Nanobody design against a phage tail assembly chaperone

The target was a phage tail assembly chaperone protein. The site lay across a helix and the neighboring strands, offering both hydrophobic and polar surface to the binder, a 126-residue nanobody. All structures and effects on binding described here were computed, and none was measured in an experiment.

Target sequence: MPIAYTWQFDSLDVFPTYQTVTDAVESMHWRLTADDGLGHQAQAYGEQKTGPIDVNDFIPYDDLTLADVQGWCETQMGPDLDAVKAVLVGQINEQISPTVVSLPPPW

Starting nanobody: EVQLVESGGGLVQAGDSLRLSCTASGRTSGSYASAWFRQAPGKEREFVSVILSYNGSTDYADSVRGRFSISADSAKNTVYLQMNSLKPEDTAVYYCAVMEFEYDGDGPTLSRGRHWGQGTQVTVSS

Numbering is sequential along each chain rather than by an antibody scheme. Initially, the binder's framework covered one end of the target helix, around Pro79 and Ala83, while CDR2 lay farther along, near target Gly90 and Glu94. CDR3 touched both the helix and the target strand carrying Tyr45. Each trial made substitutions in the binder, always beginning from the best design so far.

Trial 1 combined V50I, N55Q and S57K in CDR2 with T109N in CDR3. Val50 had touched target Ala86, Ser57 had made little contact, and Asn55 and Thr109 had hydrogen-bonded to target Glu94 and Tyr45, respectively. The variant ranked about the same and was dropped. Lys57 gained hydrogen bonding to target Ser97, perhaps offsetting the bonds lost at positions 55 and 109.

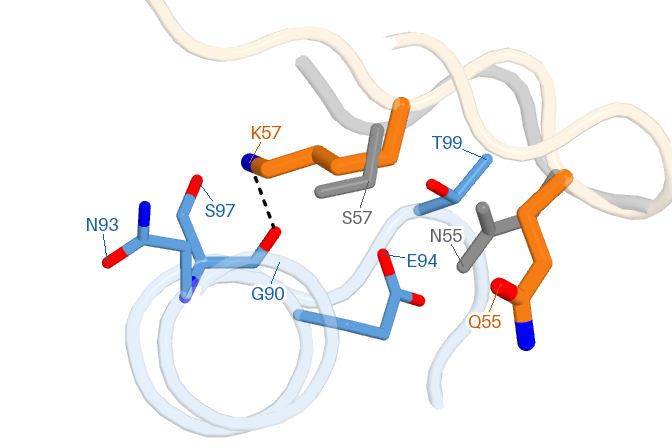
S57K and N55Q near target Asn93, Glu94 and Ser97, with old side chains gray, new ones orange and target residues blue. In every panel, a dashed line is a polar contact in that particular model; a bond that most other predictions lack is treated as absent in the text.

Trial 2 made T28I in CDR1, D59H in CDR2, and P108I and T109K in CDR3. Thr28 had no lasting contact, Asp59 and Thr109 had hydrogen-bonded to target Asn93 and Tyr45, and Pro108 had touched target Gln91. The predicted effect was positive, and all four were kept. Although those side-chain bonds disappeared, Ile108 paired its backbone with target Gln43 and Tyr45 and fitted against Ala44, Val87 and Gln91. Replacing proline frees a backbone NH for strand pairing, a plausible but unisolated source of the gain.

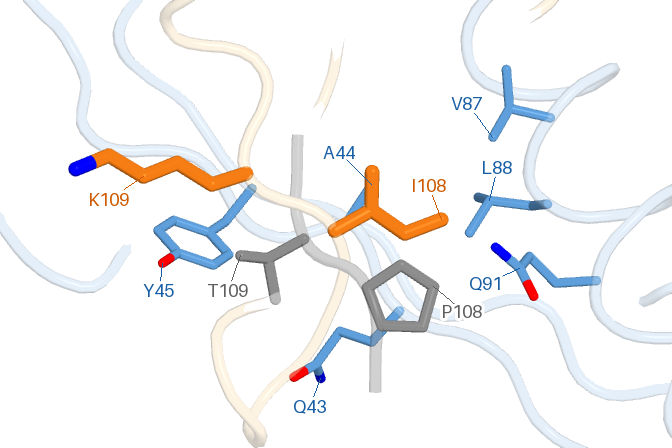
P108I and T109K beside target Gln43, Tyr45, Val87 and Gln91.

Trial 3 changed each CDR, with A33P, L52V and G107P. Ala33 had touched target Val87, Leu52 had met target Gly90, and Gly107 had grazed the strand. The variant ranked worse and was discarded. It could not be placed reliably on the target, so contacts offered no explanation, though the prolines may have strained the backbone.

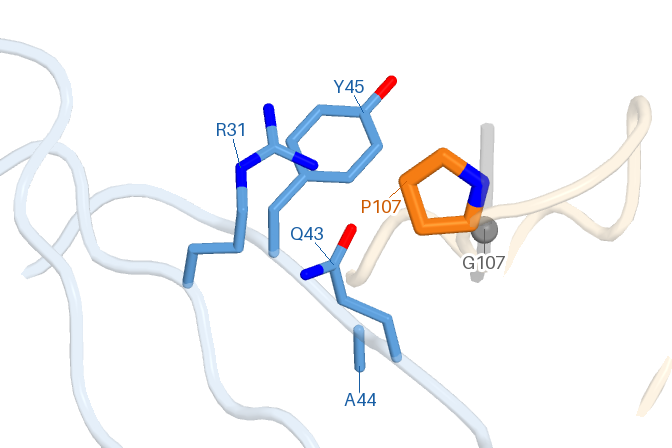
G107P beside target Gln43, Ala44 and Tyr45.

Trial 4 introduced F101S, Y103F and K109R in CDR3. Phe101 had rested on target Val87, Tyr103 had hydrogen-bonded to target Gln91, and Lys109 had lain against target Tyr45. This design was less likely to bind, by the model, and was dropped. Its placement was uncertain, but serine offers little hydrophobic surface and phenylalanine lacks tyrosine's hydroxyl, and either could have mattered.

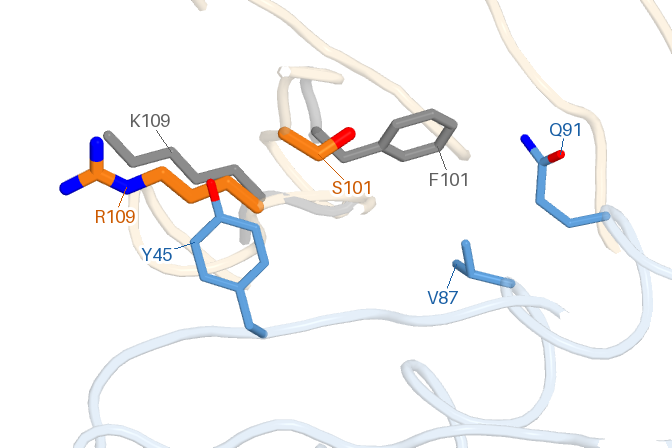
K109R and F101S with target Tyr45, Val87 and Gln91.

Trial 5 tested L110V alone. In CDR3, Leu110 had touched target Trp30, Ala44 and Val84 and paired its backbone with target Tyr45. The substitution was computed to be favorable and was kept. Val110 retained all but the Ala44 contact, and its β-branched side chain, which favors extended backbone, probably suited the strand pairing.

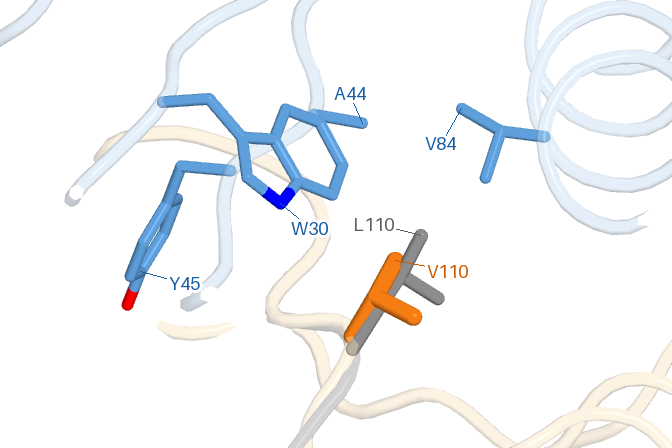
L110V among target Trp30, Ala44, Tyr45 and Val84.

Trial 6, Y103R, replaced a tyrosine that touched and hydrogen-bonded to target Gln91. The ranking was essentially unchanged, so tyrosine stayed. Arg103 made no persistent contact, but new packing against the helix by binder Ala33, Leu52 and Ser57 may have compensated.

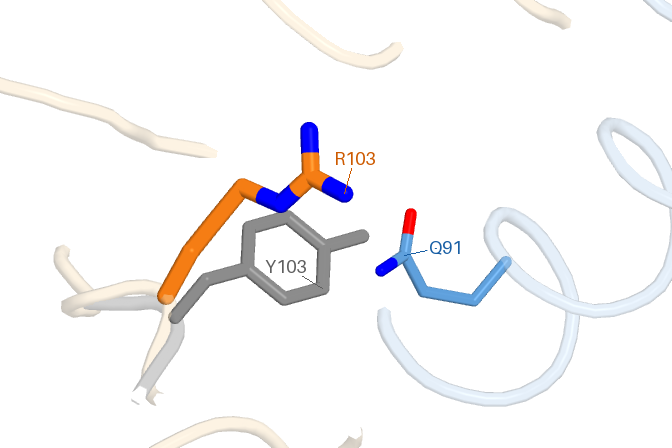
Y103R near target Gln91.

Trial 7 paired F101W with G107T. Phe101 had covered target Val87, while Gly107 had only brushed target Gln43 and Tyr45. The predicted effect was neutral, and the pair was not adopted. Trp101 still met Val87, and Thr107 lay along target Gln43, Ala44 and Tyr45, so added contact brought no net benefit.

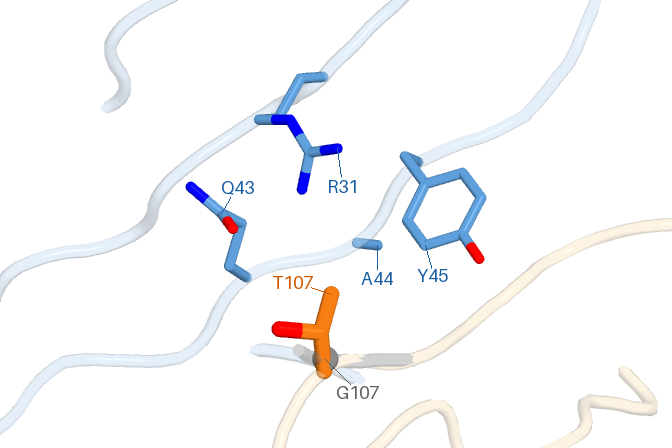
G107T beside target Gln43, Ala44 and Tyr45.

Trial 8 paired F101L with G107T, again replacing the phenylalanine over target Val87 and the glycine beside the strand. The design ranked higher, and both were carried forward. Leu101 touched Val87 and Thr107 met target Gln43 and Tyr45, while binder His59 lost contact with target Asn93. Only position 101 differed from trial 7, suggesting that leucine fitted there better than bulky tryptophan.

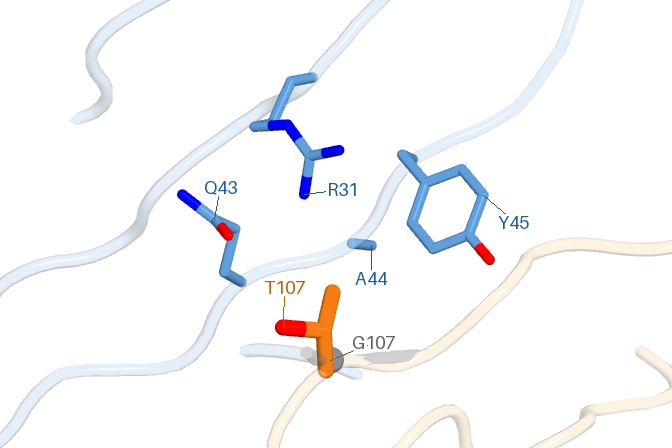
G107T with target Arg31, Gln43, Ala44 and Tyr45.

Trial 9 made S57N, H59N and I108N. Ser57 had hydrogen-bonded to target Glu94, His59 had touched target Val89, and Ile108 had sat between strand and helix. The variant ranked far lower and was rejected. All three asparagines formed hydrogen bonds and the strand pairing survived, but position 108 lost its packing against target Ala44, Val87 and Gln91. Polar bonds apparently could not replace that hydrophobic filling.

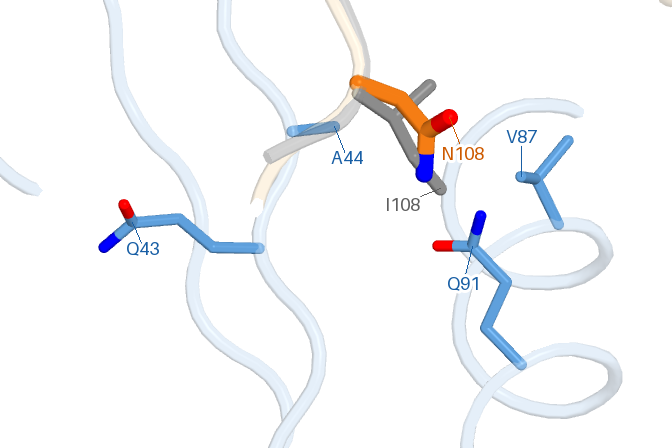
I108N among target Gln43, Ala44, Val87 and Gln91.

Trial 10 tested L101M, at the leucine touching target Val87. The predicted effect was negative, and leucine remained. Met101 touched the same residue, so the contacts did not explain the difference; a more flexible side chain may cost more to hold still.

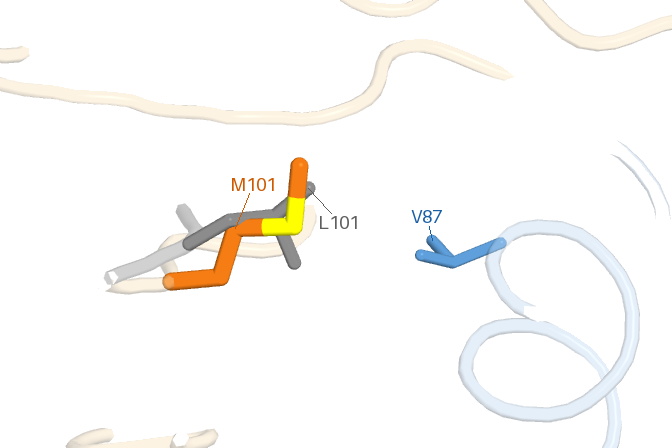
L101M beside target Val87.

Trial 11 combined A33P, N55T, I108L and K109I. Ala33 had grazed target Val87, Asn55 had hydrogen-bonded to target Glu94 and Thr99, Ile108 had bridged strand and helix, and Lys109 had touched target Tyr45. The design was far less likely to bind, by the model, and was discarded. No dependable binding geometry emerged, leaving the cause unresolved.

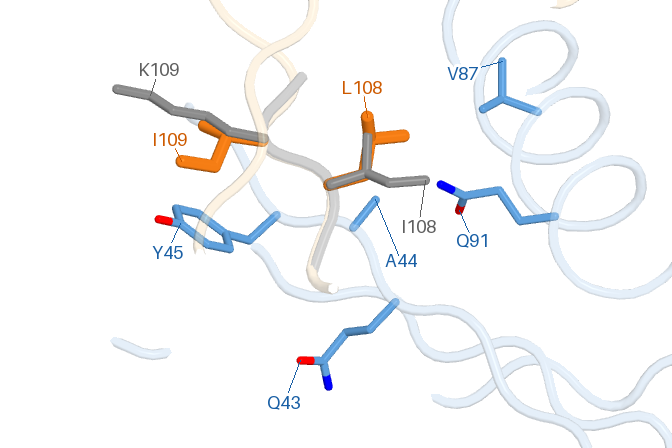
I108L and K109I near target Ala44, Tyr45, Val87 and Gln91.

Trial 12 made H59L, L101K and I108G. His59 had touched target Val89, while Leu101 and Ile108 had shared target Val87. The set was computed to be strongly unfavorable and was dropped. The binder's position was too uncertain to read contacts from, but removing hydrophobic cover from Val87 was a plausible cause.

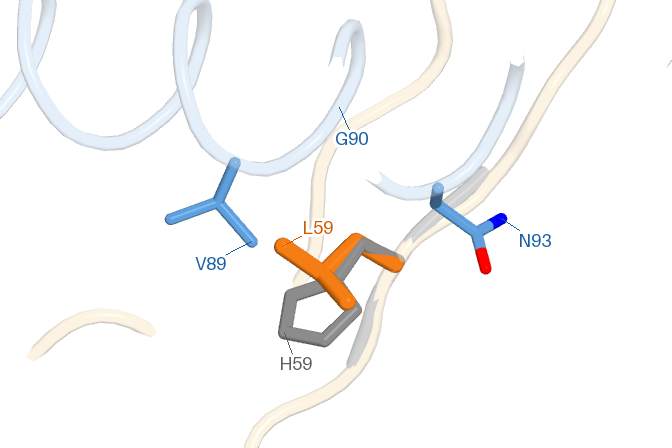
H59L, overlaid on the earlier design's pose, near target Val89, Gly90 and Asn93.

Trial 13 introduced M99Y and I108T in CDR3. Met99 had touched target Ala83, Val84 and Val87, and Ile108 had met target Ala44, Val87 and Gln91. The variant ranked far worse and was not kept. Tyr99 and Thr108 hydrogen-bonded to target Asp80 and Gln91, respectively, but neither packed against Val87. As in trial 9, trading hydrophobic contact for polar bonds seemed costly.

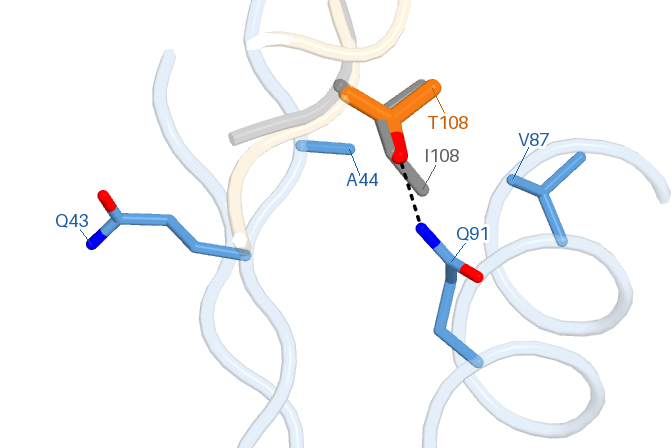
I108T among target Gln43, Ala44, Val87 and Gln91.

Trial 14 combined H59D with M99F, D104E and R114K in CDR3. His59 had touched target Val89, Met99 had lain on the helix, Asp104 had no regular partner, and Arg114 had formed a salt bridge with target Asp80. The design ranked better, and all four were kept. Asp59 now met target Ala86, Phe99 covered target Asp80 and Ala83, Glu104 hydrogen-bonded to target Tyr45, and Lys114 preserved the salt bridge. The ring's packing or glutamate's longer reach may have helped.

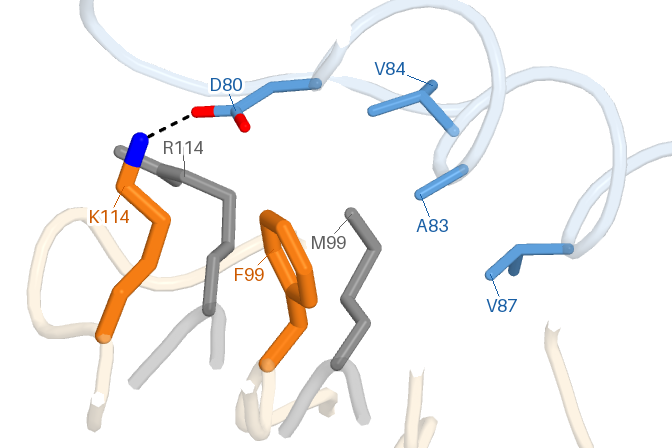
M99F and R114K with target Asp80, Ala83, Val84 and Val87.

Trial 15 made Y54F in CDR2 with K109I and R112H in CDR3. Tyr54 had touched target Glu94, Lys109 had met target Tyr45, and Arg112 had formed a salt bridge with target Glu47. The predicted effect was strongly negative, and none was kept. Phe54 and Ile109 retained their partners, but His112 lost contact, and binder Asp106 lost its hold on target Gln91 and its packing against Gln95. That indirect disturbance may have contributed.

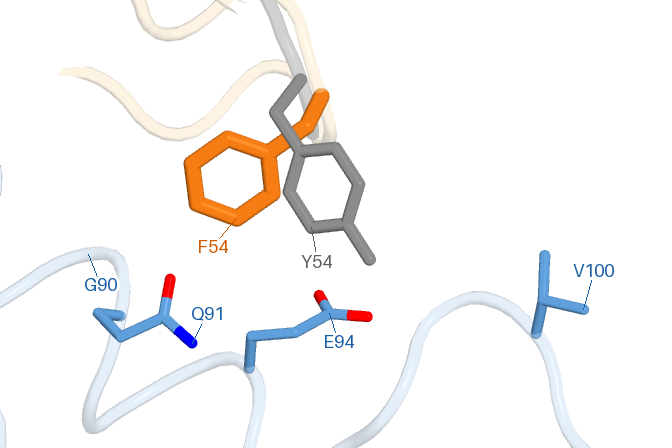
Y54F near target Gly90, Gln91 and Glu94.

Trial 16 introduced E100L, D106N and R112S in CDR3. Glu100 had no stable contact, Asp106 had hydrogen-bonded to target Gln43, Gln91 and Gln95, and Arg112 had paired with target Glu47 while lying near the like-charged target Lys49. The design was more likely to bind, by the model, and became the best design so far. Asn106 kept the same contacts, while Ser112 scarcely reached Glu47. The salt bridge thus appeared dispensable, and relief of repulsion from Lys49 was one possible benefit.

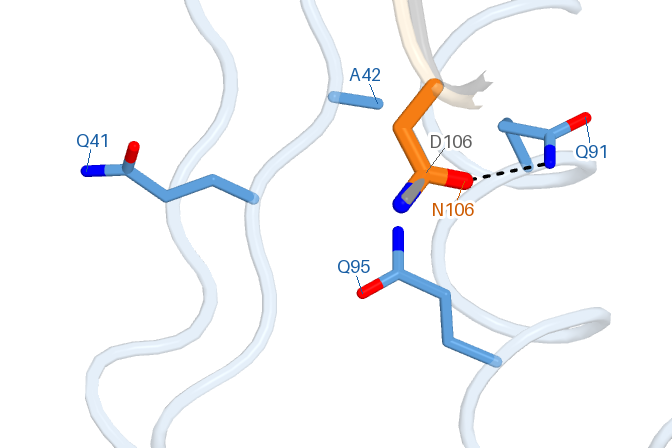
D106N beside target Gln41, Ala42, Gln91 and Gln95.

Trial 17 combined A33P, N55Q, S57L and V110A. Ala33 and Ser57 had skimmed the helix, Asn55 had hydrogen-bonded to target Glu94, and Val110 had touched target Trp30. The variant ranked far lower and was dropped. Pro33 and Leu57 gained helix contacts and Ala110 kept its partners, but the Glu94 bond vanished. That loss, proline strain or alanine's smaller surface could each have contributed.

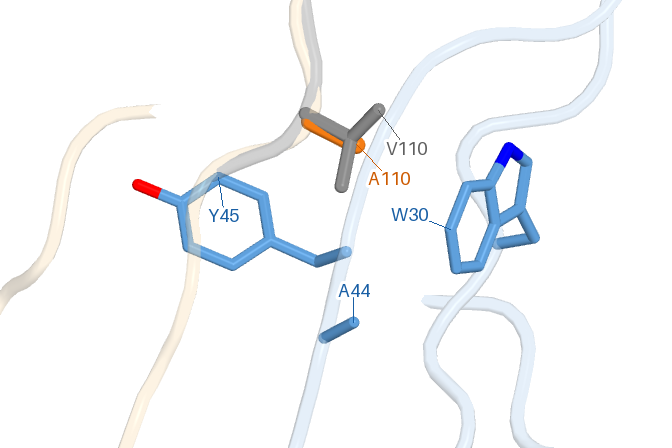
V110A beside target Trp30, Ala44 and Tyr45.

Trial 18 made L52Y, S57G, F99Y and G105A. Leu52 had touched target Val87, Phe99 had covered target Asp80 and Ala83, and Ser57 and Gly105 had made only glancing contacts. The combination was computed to be strongly unfavorable and was rejected. Tyr52 hydrogen-bonded to the helix backbone and Tyr99 to Asp80, while binder Tyr103 and Asn106 lost packing against target Gln91. The added bulk and hydroxyls may have shifted the loops.

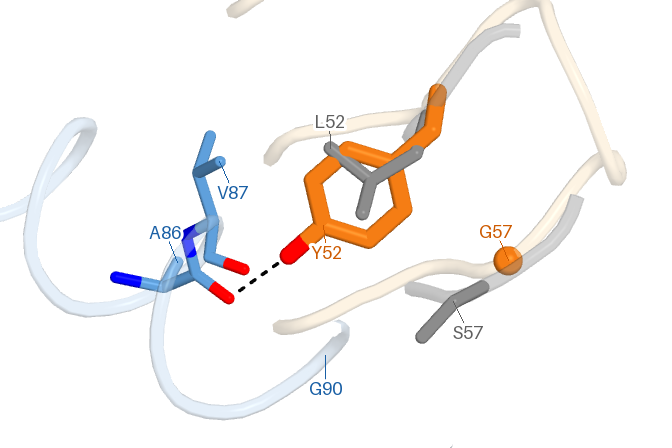
L52Y and S57G near target Ala86, Val87 and Gly90.

The overall best was the design from trial 16, which ranked far better than the start and had a confidently predicted interface. It carried T28I, M99F, E100L, F101L, D104E, D106N, G107T, P108I, T109K, L110V, R112S and R114K, with position 59 back at aspartate.

Final nanobody: EVQLVESGGGLVQAGDSLRLSCTASGRISGSYASAWFRQAPGKEREFVSVILSYNGSTDYADSVRGRFSISADSAKNTVYLQMNSLKPEDTAVYYCAVFLLEYEGNTIKVSSGKHWGQGTQVTVSS

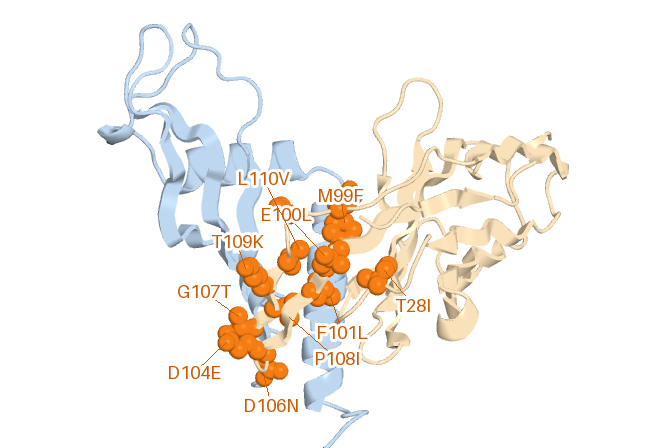
The final complex, with the target pale blue, the binder pale orange and side chains that differ from the start as orange spheres.

The predictions favored a binder whose CDR3 paired with the target strand at Gln43 and Tyr45, through the backbone of positions 106, 108 and 110, while setting hydrophobic side chains against the helix. The clearest preferences were valine over leucine at binder position 110, beside target Trp30, and leucine over methionine or tryptophan at 101, on target Val87. Grouped substitutions also supported Ile108 between strand and helix and Phe99 over target Ala83. Around this core, the favored design placed framework Phe37, Arg45 and Phe47 at the helix's start, Lys114 by target Asp80, Asn55 by target Glu94, and Asn106 by target Gln91 and Gln95. The predictions disfavored designs with a polar residue or glycine at binder position 108, serine or lysine at 101, proline at 33, tyrosine at 99 or isoleucine at 109, although each was tried only alongside other substitutions. New side-chain hydrogen bonds did not rescue designs that gave up hydrophobic packing around target Val87.